A self-check on an antibody Fv and the histidine-containing protein

The surface this antibody covers has two characters. One part is greasy, built from a helix and the strand beside it; the other is acidic, with several aspartates close together. The target is the histidine-containing protein (listed as transferase.6A), and the sequence shown may be only one domain of it. The binder is an antibody Fv, a heavy chain (H:) paired with a light chain (L:). Structures and outcomes alike are computed predictions, and no experiment stands behind them.

Target sequence: MIEFKVCIKSTDDANKFVQKNSRFKDYDGDYIFGRYVIDFCSILGVLSVGIGKPCRVIYHCDNIELCNKYKEAIKEWIVEE

Starting binder, heavy chain then light chain: VH: EVQLVESGGGLVQPGGSLRLSCAASGFTEPPPLSSWVRQAPGKGLEWVATILRVGGITYYLDSVKGRFTISRDSSKNTLYLQMNSLRAEDTAVYYCAPDGPSGFFYWGQGTLVTVSS VL: DIQMTQSPSSLSASVGDRVTITCKASQNIRRFLAWYQQKPGKAPKTLIYLSSTLHTGVPSRFSGSGSGTDFTLTISSLQPEDFATYFCLQARDVPFTFGQGTKVEIK

Folding the sequences together gives this model.
């Protein structure tokens, strides 16, 4: 599995983020803020908890190639810590 | 302690309007969303509408779209449901649930709406 | 829309019995399922969320399991106060949908 901190700054970015995540749904993905665990494919979930603040995204995949493709797909939202 | 008080229910004729209110207190953090859930007499639970805290984005059950409007007054910590063009099938107890996307954790005691001629 | 089907619609059991209620989703909802208890004339009360996580203050005789489409609520030793109707909820996506309910009657 692979994990990132991400920050989704707008409704348009949230839609794009969820749309990209939908291409990776062969494995489960979680979008996490505090106690809230959301399906990374849920636009309502992402919009409700994740706009304008750092959140965690976890992609539960053991395939290194697919994990690297996922990282590349979402890299514009990854924040450095 | 979280406290939720619904009001505004009553008897109304088909085609009429009602506005429900839900006054909330006792949350340590603002809930990320707030919803209305209804229950027809002797029936199960049905989600009606949700409003997100951020951006005010709304979602509705298909059968109420265009007739119901969910809104929030953050200065009063109050959730509203404006119900227009009411139908007999809208008869239910309406609960407010200012909760998160993982489920409805807090529920008010409900307010009864009866739509009858 | 994701339909939730509960089984059974009702059951009768004695104090001390193990009670099992099932909920089936029409689509994969992963673990995004919650269980509620409702007594007559009262608001629903949260028992379980994320399929198996007990909500604060819920007795440990309640447990939940399942992922994907098939979910189970278990009451390990039924108590007199457990007489109620139980509902499942899929919380993966809008529209949020409930099962039709299971009424538990105590003999």
């Amino acid at each position: 599995m692979i994990e990132f901190k991400v920050c989704i700054k707008s409704t348009d970015d949230a839609n794009k983020f969820v749309q990209k995540n939908s291409r990776f749904k062969d494995y489960d993905g979680d979008y996490i803020f505090g106690r809230y665990v959301i399906d990374f494919c849920s636009i309502l979930g992402v919009l409700s908890v994740g706009i304008g603040k750092p959140c965690r995204v976890i992609y539960h995949c053991d395939n290194i190639e697919l994990c690297n493709k996922y990282k590349e797909a979402i890299k514009e939202w990854i924040v450095e810590e | 302690e979280v406290q939720l008080v619904e009001s505004g229910g009553g008897l109304v004729q088909p085609g009429g309007s009602l506005r429900l209110s839900c006054a909330a207190s006792g949350f340590t953090e603002p809930p990320p969303l707030s919803s209305w859930v209804r229950q027809a007499p002797g029936k199960g639970l049905e989600w009606v509408a949700t409003i997100l805290r951020v951006g005010g984005i709304t979602y509705y059950l298909d059968s109420v779209k265009g007739r119901f409007t969910i809104s929030r007054d953050s200065s009063k910590n109050t959730l509203y449901l404006q119900m227009n063009s009411l139908r007999a099938e809208d008869t239910a107890v309406y609960y407010c649930a200012p909760d998160g996307p993982s489920g409805f954790f807090y529920w008010g005691q409900g307010t009864l709406v009866t739509v009858s001629s | 829309d994701i339909q939730m089907t509960q089984s059974p619609s009702s059951l009768s059991a004695s104090v001390g019995d193990r009670v099992t209620i099932t909920c089936k989703a029409s689509q994969n909802i992963r673990r995004f399922l919650a269980w509620y208890q409702q007594k007559p004339g009262k608001a629903p009360k949260t028992l379980i969320y994320l399929s198996s996580t007990l909500h604060t203050g819920v007795p440990s005789r309640f447990s939940g399991s399942g992922s994907g489409t098939d979910f189970t609520l278990t009451i390990s030793s039924l108590q007199p106060e457990d007489f109620a109707t139980y509902f499942c909820l899929q919380a993966r996506d809008v529209p949020f949908t409930f099962g039709q309910g299971t009424k538990v009657e105590i003999k």

Residues are numbered sequentially along each chain as shown, not by an antibody scheme. Residues without a prefix belong to the target.

In the starting model, H:Pro32 and H:Pro101 lie against Tyr36 and Val49, with H:Leu52, H:Ile57 and H:Tyr59 along the helix at Leu44, Leu47 and Ser48. The side chain of H:Ser102 hydrogen-bonds to the backbone of Val37. On the light chain, L:Arg30 forms salt bridges with Asp28, Asp30 and Asp39, and L:Arg92 pairs with Asp39. L:Phe32 and L:Leu50 cover Val37, and L:Phe96 meets Leu44. This design is the first incumbent; each variant is judged against the incumbent of its moment.

What happens with aspartate in place of H:Pro32 (first heavy loop), glutamine in place of H:Pro101 (third heavy loop) and histidine in place of L:Arg30 (first light loop)? The variant underperforms badly in silico, and the incumbent stays. Both prolines touch Tyr36 and Val49, while L:Arg30 holds three aspartates. The model cannot place any of the three new side chains with confidence. A likely reason is that polar groups suit the greasy patch poorly, though the swaps cannot be judged separately.

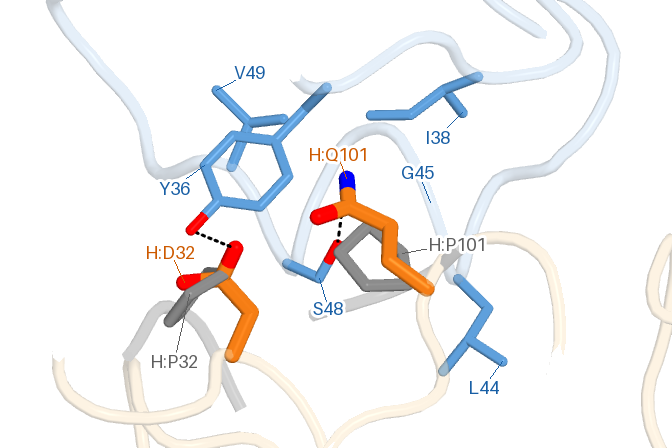
Close-up of glutamine in place of H:Pro101 and aspartate in place of H:Pro32, with the old side chains gray, the new ones orange and target residues including Tyr36, Ile38, Ser48 and Val49 blue. Each close-up shows one of several predicted models, with close polar atoms joined by dashes; the text counts only contacts that most of the models share.

Can the interface take valine in place of H:Ile57 (second heavy loop), asparagine in place of L:Arg30 and valine in place of L:Phe96 (third light loop)? Predicted affinity is far lower, so nothing carries forward. H:Ile57 touches Leu47 and L:Phe96 touches Leu44; neither valine keeps a steady contact. L:Asn30 still lies against Asp28 and hydrogen-bonds to Asp39, but it has no charge with which to form salt bridges. Shorter side chains and a lost positive charge plausibly share the blame.

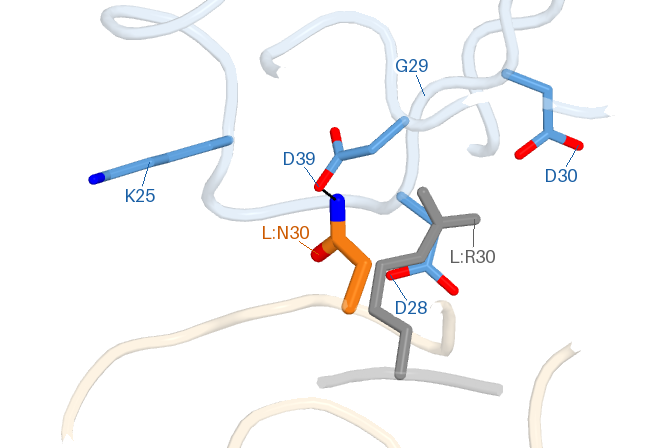
Close-up of asparagine in place of L:Arg30, with Asp28, Gly29, Asp30 and Asp39 of the target.

What does proline in place of L:Leu50 (second light loop) do, combined with lysine in place of L:Arg92 (third light loop)? The pair is expected to hurt, and the incumbent is unchanged. L:Leu50 rests on Val37, which L:Pro50 only grazes. L:Lys92 keeps the salt bridge with Asp39, and its backbone bonds to Ser42, but the packing against Asp39 is gone. The weaker contact at Val37 may matter, though the two swaps are not separated.

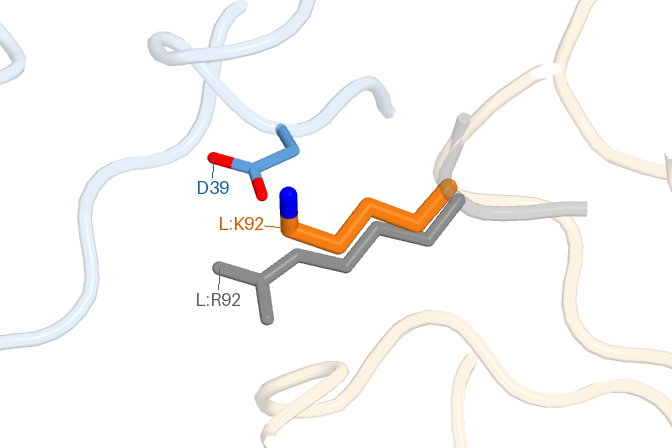
Close-up of lysine in place of L:Arg92, with Asp39 of the target.

Two neighbouring glycines in the second heavy loop, H:Gly55 and H:Gly56, have no steady contact with the target. What if aspartate stands in place of each? This variant outperforms the incumbent in silico and replaces it, so both aspartates carry forward. Yet H:Asp55 only brushes Thr11, and H:Asp56 reaches nothing steadily. Elsewhere, the unchanged H:Asp99 now forms a salt bridge with Arg35. The contacts offer no clear link between the swaps and the gain.

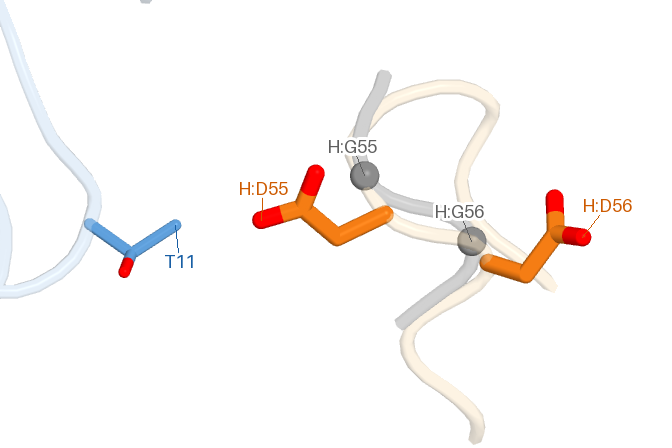
Close-up of aspartate in place of H:Gly55 and of H:Gly56, with Thr11 of the target.

How does the new incumbent respond to isoleucine in place of H:Val54 (second heavy loop) and glycine in place of L:Leu50? It does worse: predicted affinity is lower, and both swaps are dropped. H:Ile54 touches Leu47 and Ile51 just as valine does. L:Gly50, with no side chain to offer, loses Val37, and L:Phe32 also leaves that residue. The hydrogen bond from H:Ser102 disappears too. The loss of greasy cover at Val37 is the more visible change, but the pair was tried only together.

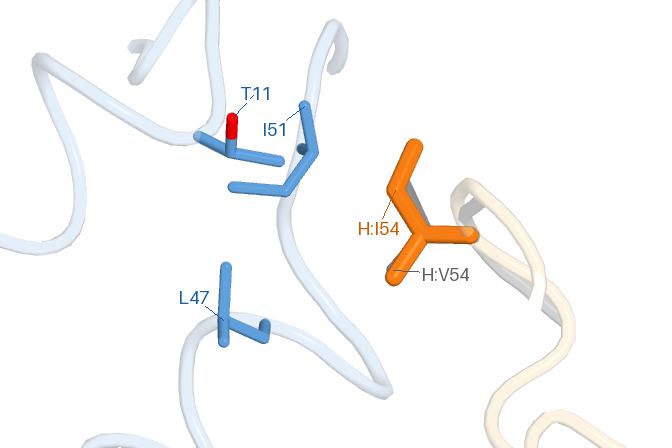
Close-up of isoleucine in place of H:Val54, with Thr11, Leu47 and Ile51 of the target.

Suppose isoleucine again takes the place of H:Val54, this time with asparagine in place of L:Arg30. Does that help? The variant is expected to hurt, and the incumbent holds. The isoleucine once more matches valine's contacts with Leu47 and Ile51. L:Asn30 still lies against Asp28, but the salt bridges with Asp28, Asp30 and Asp39 are gone, as is the hydrogen bond to the backbone of Gly29. Losing a positive charge beside three negative ones is the likelier cause.

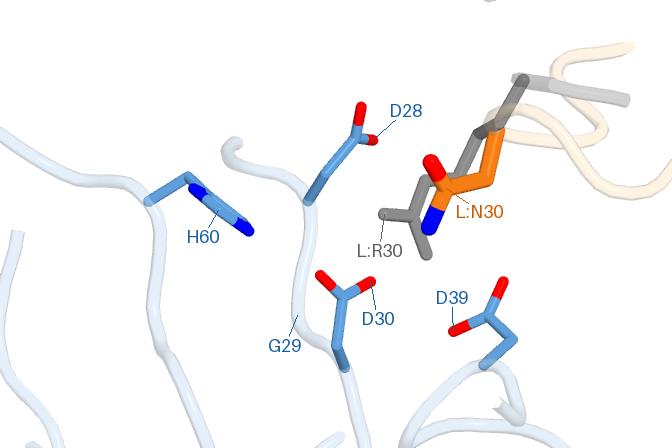
Close-up of asparagine in place of L:Arg30, with Asp28, Asp30, Asp39 and His60 among the target residues.

What follows from phenylalanine in place of H:Leu33 (first heavy loop), valine in place of H:Ser102 and asparagine in place of L:Arg30? A steep drop in predicted affinity, and no change of incumbent. H:Phe33 gains a firmer contact with Leu44, but its neighbour H:Pro32 comes away from Tyr36 and Val49. H:Val102 cannot make the side-chain hydrogen bond that serine gives to the backbone of Val37. L:Asn30 hydrogen-bonds to Asp30 but forms no salt bridge. Lost polar and charged partners probably contribute, in shares that stay unknown.

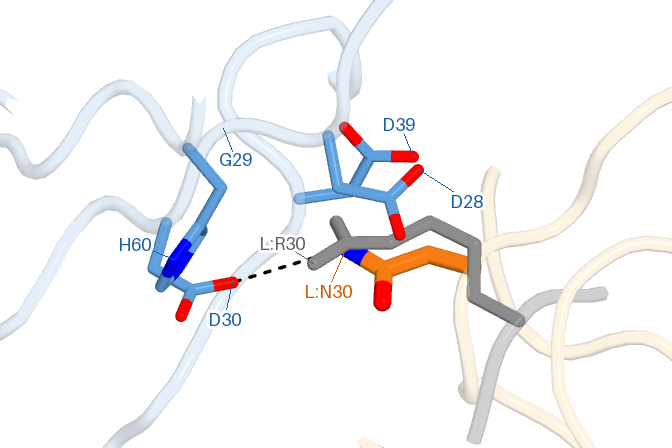
Close-up of asparagine in place of L:Arg30, with Asp28, Gly29, Asp30 and Asp39 among the target residues.

How does the interface fare with phenylalanine in place of H:Leu52 (second heavy loop), proline in place of H:Gly100 and serine in place of H:Pro101? The variant falls far behind the incumbent in silico, and none of it is kept. H:Phe52 still sits on the helix, touching Leu44 and Ser48 instead of Leu47 and Ser48. H:Pro100 loses glycine's faint touch on Tyr36. H:Ser101 keeps Tyr36 but gives up Ile38, Gly45 and Val49, a loss that fits its smaller, more polar side chain.

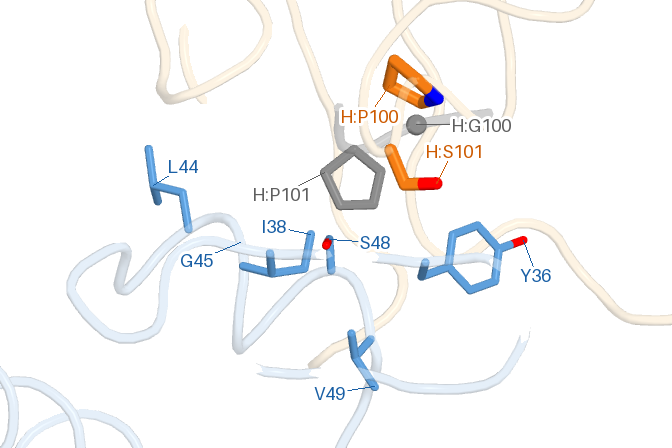
Close-up of serine in place of H:Pro101 and proline in place of H:Gly100, with Tyr36, Ile38, Gly45 and Val49 among the target residues.

What is the effect of alanine in place of H:Asp55, phenylalanine in place of L:Leu50 and glutamate in place of L:Phe96? Predicted affinity is lower, and the incumbent remains. H:Ala55 loses the light touch on Thr11. L:Phe50 still covers Val37, although L:Phe32 no longer does. L:Glu96 has no steady contact where phenylalanine meets Leu44; a charged group is a poor match for leucine, which may be part of the reason.

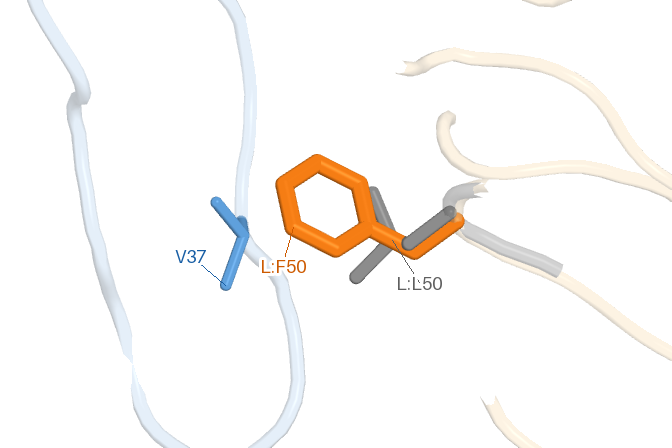
Close-up of phenylalanine in place of L:Leu50, with Val37 of the target.

In the third heavy loop, H:Asp99 bridges to Arg35 and hydrogen-bonds to Tyr36. What if glycine stands in its place, with asparagine in place of H:Ser102? The variant outperforms the incumbent in silico and takes over, carrying both swaps forward. H:Gly99 has no steady contact, and L:Arg31 also loses its salt bridge with Asp30. H:Asn102 keeps the side-chain hydrogen bond to the backbone of Val37, as a polar residue can. That explains what is preserved, but the contacts do not explain the gain.

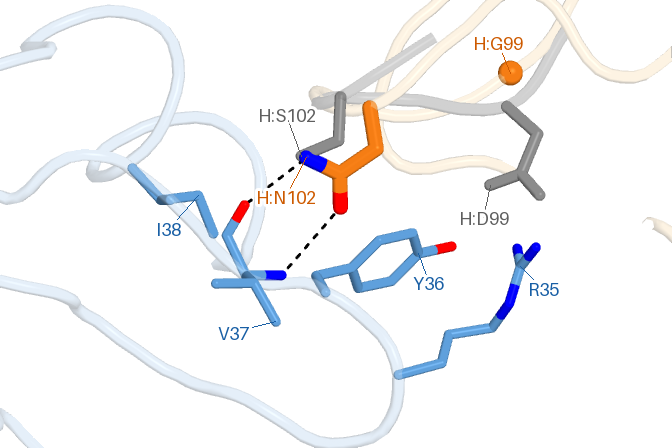
Close-up of asparagine in place of H:Ser102 and glycine in place of H:Asp99, with Arg35, Tyr36, Val37 and Ile38 of the target.

Would the new incumbent accept arginine in place of H:Pro101 and leucine in place of L:Phe32 (first light loop)? Predicted affinity is far lower, and both swaps are discarded. H:Pro101 lies against Tyr36, Ile38 and Val49, and L:Phe32 against Val37, Ile38 and Asp39. Neither replacement is placed with confidence. A charged side chain in a greasy pocket is a plausible problem, but the loss of the aromatic ring could matter as well.

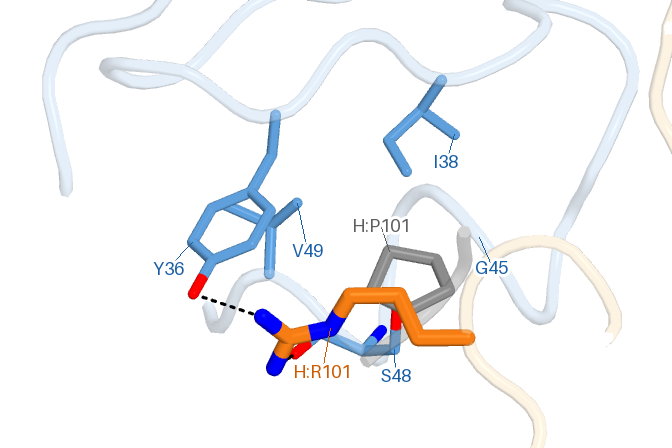
Close-up of arginine in place of H:Pro101, with Tyr36, Ile38, Ser48 and Val49 among the target residues.

What happens with leucine in place of H:Tyr59 (second heavy loop), methionine in place of L:Leu50 and asparagine in place of L:Arg92? The variant underperforms by a wide margin in silico, leaving the incumbent in place. H:Leu59 still touches Leu44, and L:Met50 still touches Val37. L:Asn92 only skims Asp39 and Ser42, where arginine forms a salt bridge with Asp39. The missing positive charge is the clearest difference, though not an isolated one.

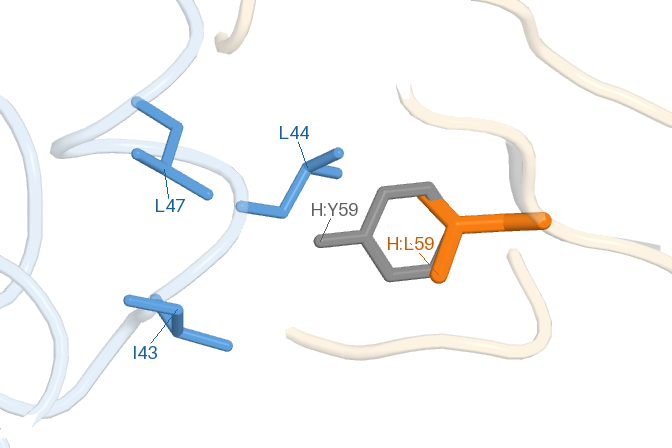
Close-up of leucine in place of H:Tyr59, with Ile43, Leu44 and Leu47 of the target.

Now take tryptophan in place of H:Phe105 (third heavy loop), aspartate in place of L:Arg31 (first light loop) and phenylalanine in place of L:Leu50. Help or harm? Considerable harm is expected, and the incumbent survives. H:Trp105 moves from Arg35 to Tyr36, and L:Phe50 keeps Val37. L:Asp31 loses the slight touch arginine has on Val37. It also puts a negative charge near an acidic patch, which may be unfavourable.

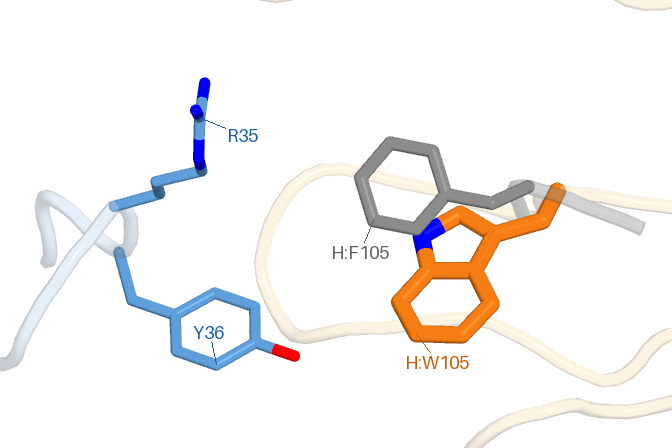
Close-up of tryptophan in place of H:Phe105, with Arg35 and Tyr36 of the target.

What do aspartate in place of H:Phe105, tryptophan in place of L:His55 (second light loop) and tryptophan in place of L:Phe96 do together? They are expected to help: the variant beats the incumbent, and all three swaps carry forward. H:Phe105 lies against Arg35, whereas H:Asp105 forms a salt bridge with it. L:Trp55 turns histidine's light touch on Arg35 into a real contact. L:Trp96 has a weaker hold on Leu44 than phenylalanine. Opposite charges meeting at Arg35 are a reasonable explanation, shared with the tryptophan beside them.

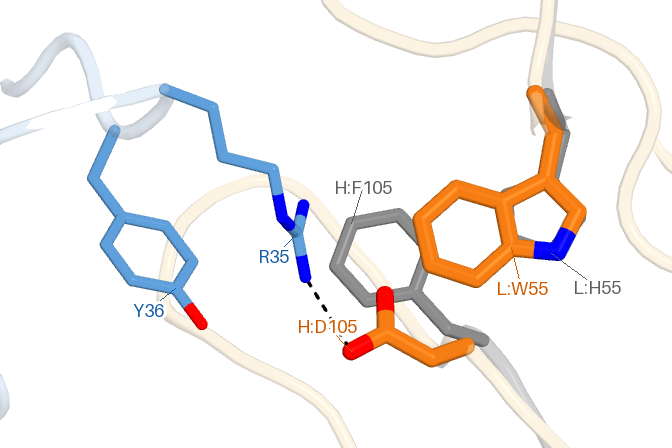
Close-up of aspartate in place of H:Phe105 and tryptophan in place of L:His55, with Arg35 and Tyr36 of the target.

Does tyrosine in place of H:Asp55, joined by lysine in place of L:Arg31, change the picture? Hardly: predicted affinity is about the same, and the incumbent is retained without these swaps. H:Tyr55 makes a fuller contact with Thr11, and L:Lys31 gains a salt bridge with Asp30 while resting on Val37. More contacts appear without a better prediction, and the model does not show why.

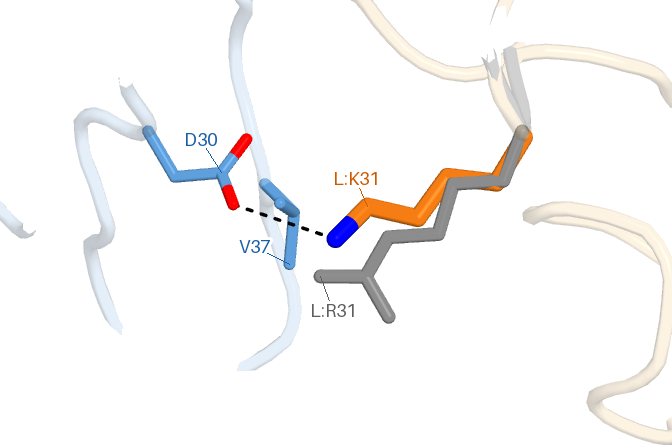
Close-up of lysine in place of L:Arg31, with Asp30 and Val37 of the target.

The best design is therefore the one with H:Asp105, L:Trp55 and L:Trp96, built on H:Asp55, H:Asp56, H:Gly99 and H:Asn102. It is predicted to be far better than the start.

Best design, heavy chain then light chain: VH: EVQLVESGGGLVQPGGSLRLSCAASGFTEPPPLSSWVRQAPGKGLEWVATILRVDDITYYLDSVKGRFTISRDSSKNTLYLQMNSLRAEDTAVYYCAPGGPNGFDYWGQGTLVTVSS VL: DIQMTQSPSSLSASVGDRVTITCKASQNIRRFLAWYQQKPGKAPKTLIYLSSTLWTGVPSRFSGSGSGTDFTLTISSLQPEDFATYFCLQARDVPWTFGQGTKVEIK

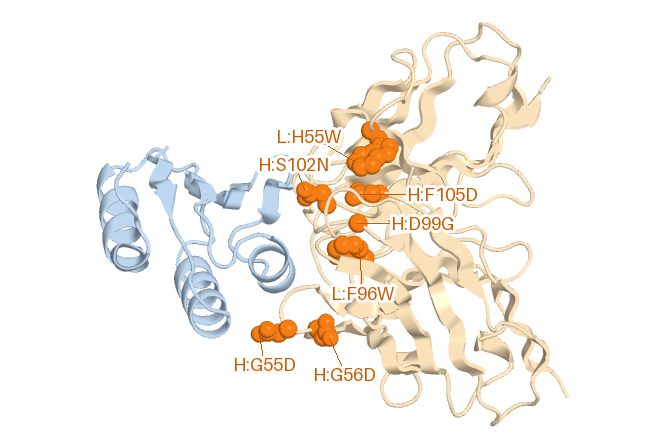
The whole final complex, with the target pale blue, the binder pale orange and the side chains that differ from the start shown as orange spheres.

What, then, does this target want from a binder? Beside Asp28, Asp30 and Asp39, the predictions favor arginine at L:30 and L:92. Every set replacing either one does worse, including the set with L:Lys92, which keeps its salt bridge. Against Tyr36, Ile38 and Val49 they favor proline at H:101: glutamine, serine and arginine all appear in sets that fall far behind. H:Pro32, L:Phe32 and the greasy or aromatic residues facing the helix, H:Leu52, H:Ile57 and H:Tyr59, are also best left alone, on the thinner evidence of one combined trial each.

At H:102, a side chain that can hydrogen-bond to the backbone of Val37 looks useful; serine and asparagine do so, and valine does not. At L:50, leucine outlasts proline, glycine, phenylalanine and methionine, though the last two keep the contact with Val37. Near Arg35, aspartate at H:105 and tryptophan at L:55 belong to a favored set, but their shares are unknown. The things to avoid are polar or charged groups in the greasy patch and the loss of positive charge beside the aspartates. Since nearly every swap came with others, these are leanings of the predictions, not proven rules, and a longer list of contacts does not guarantee a better prediction.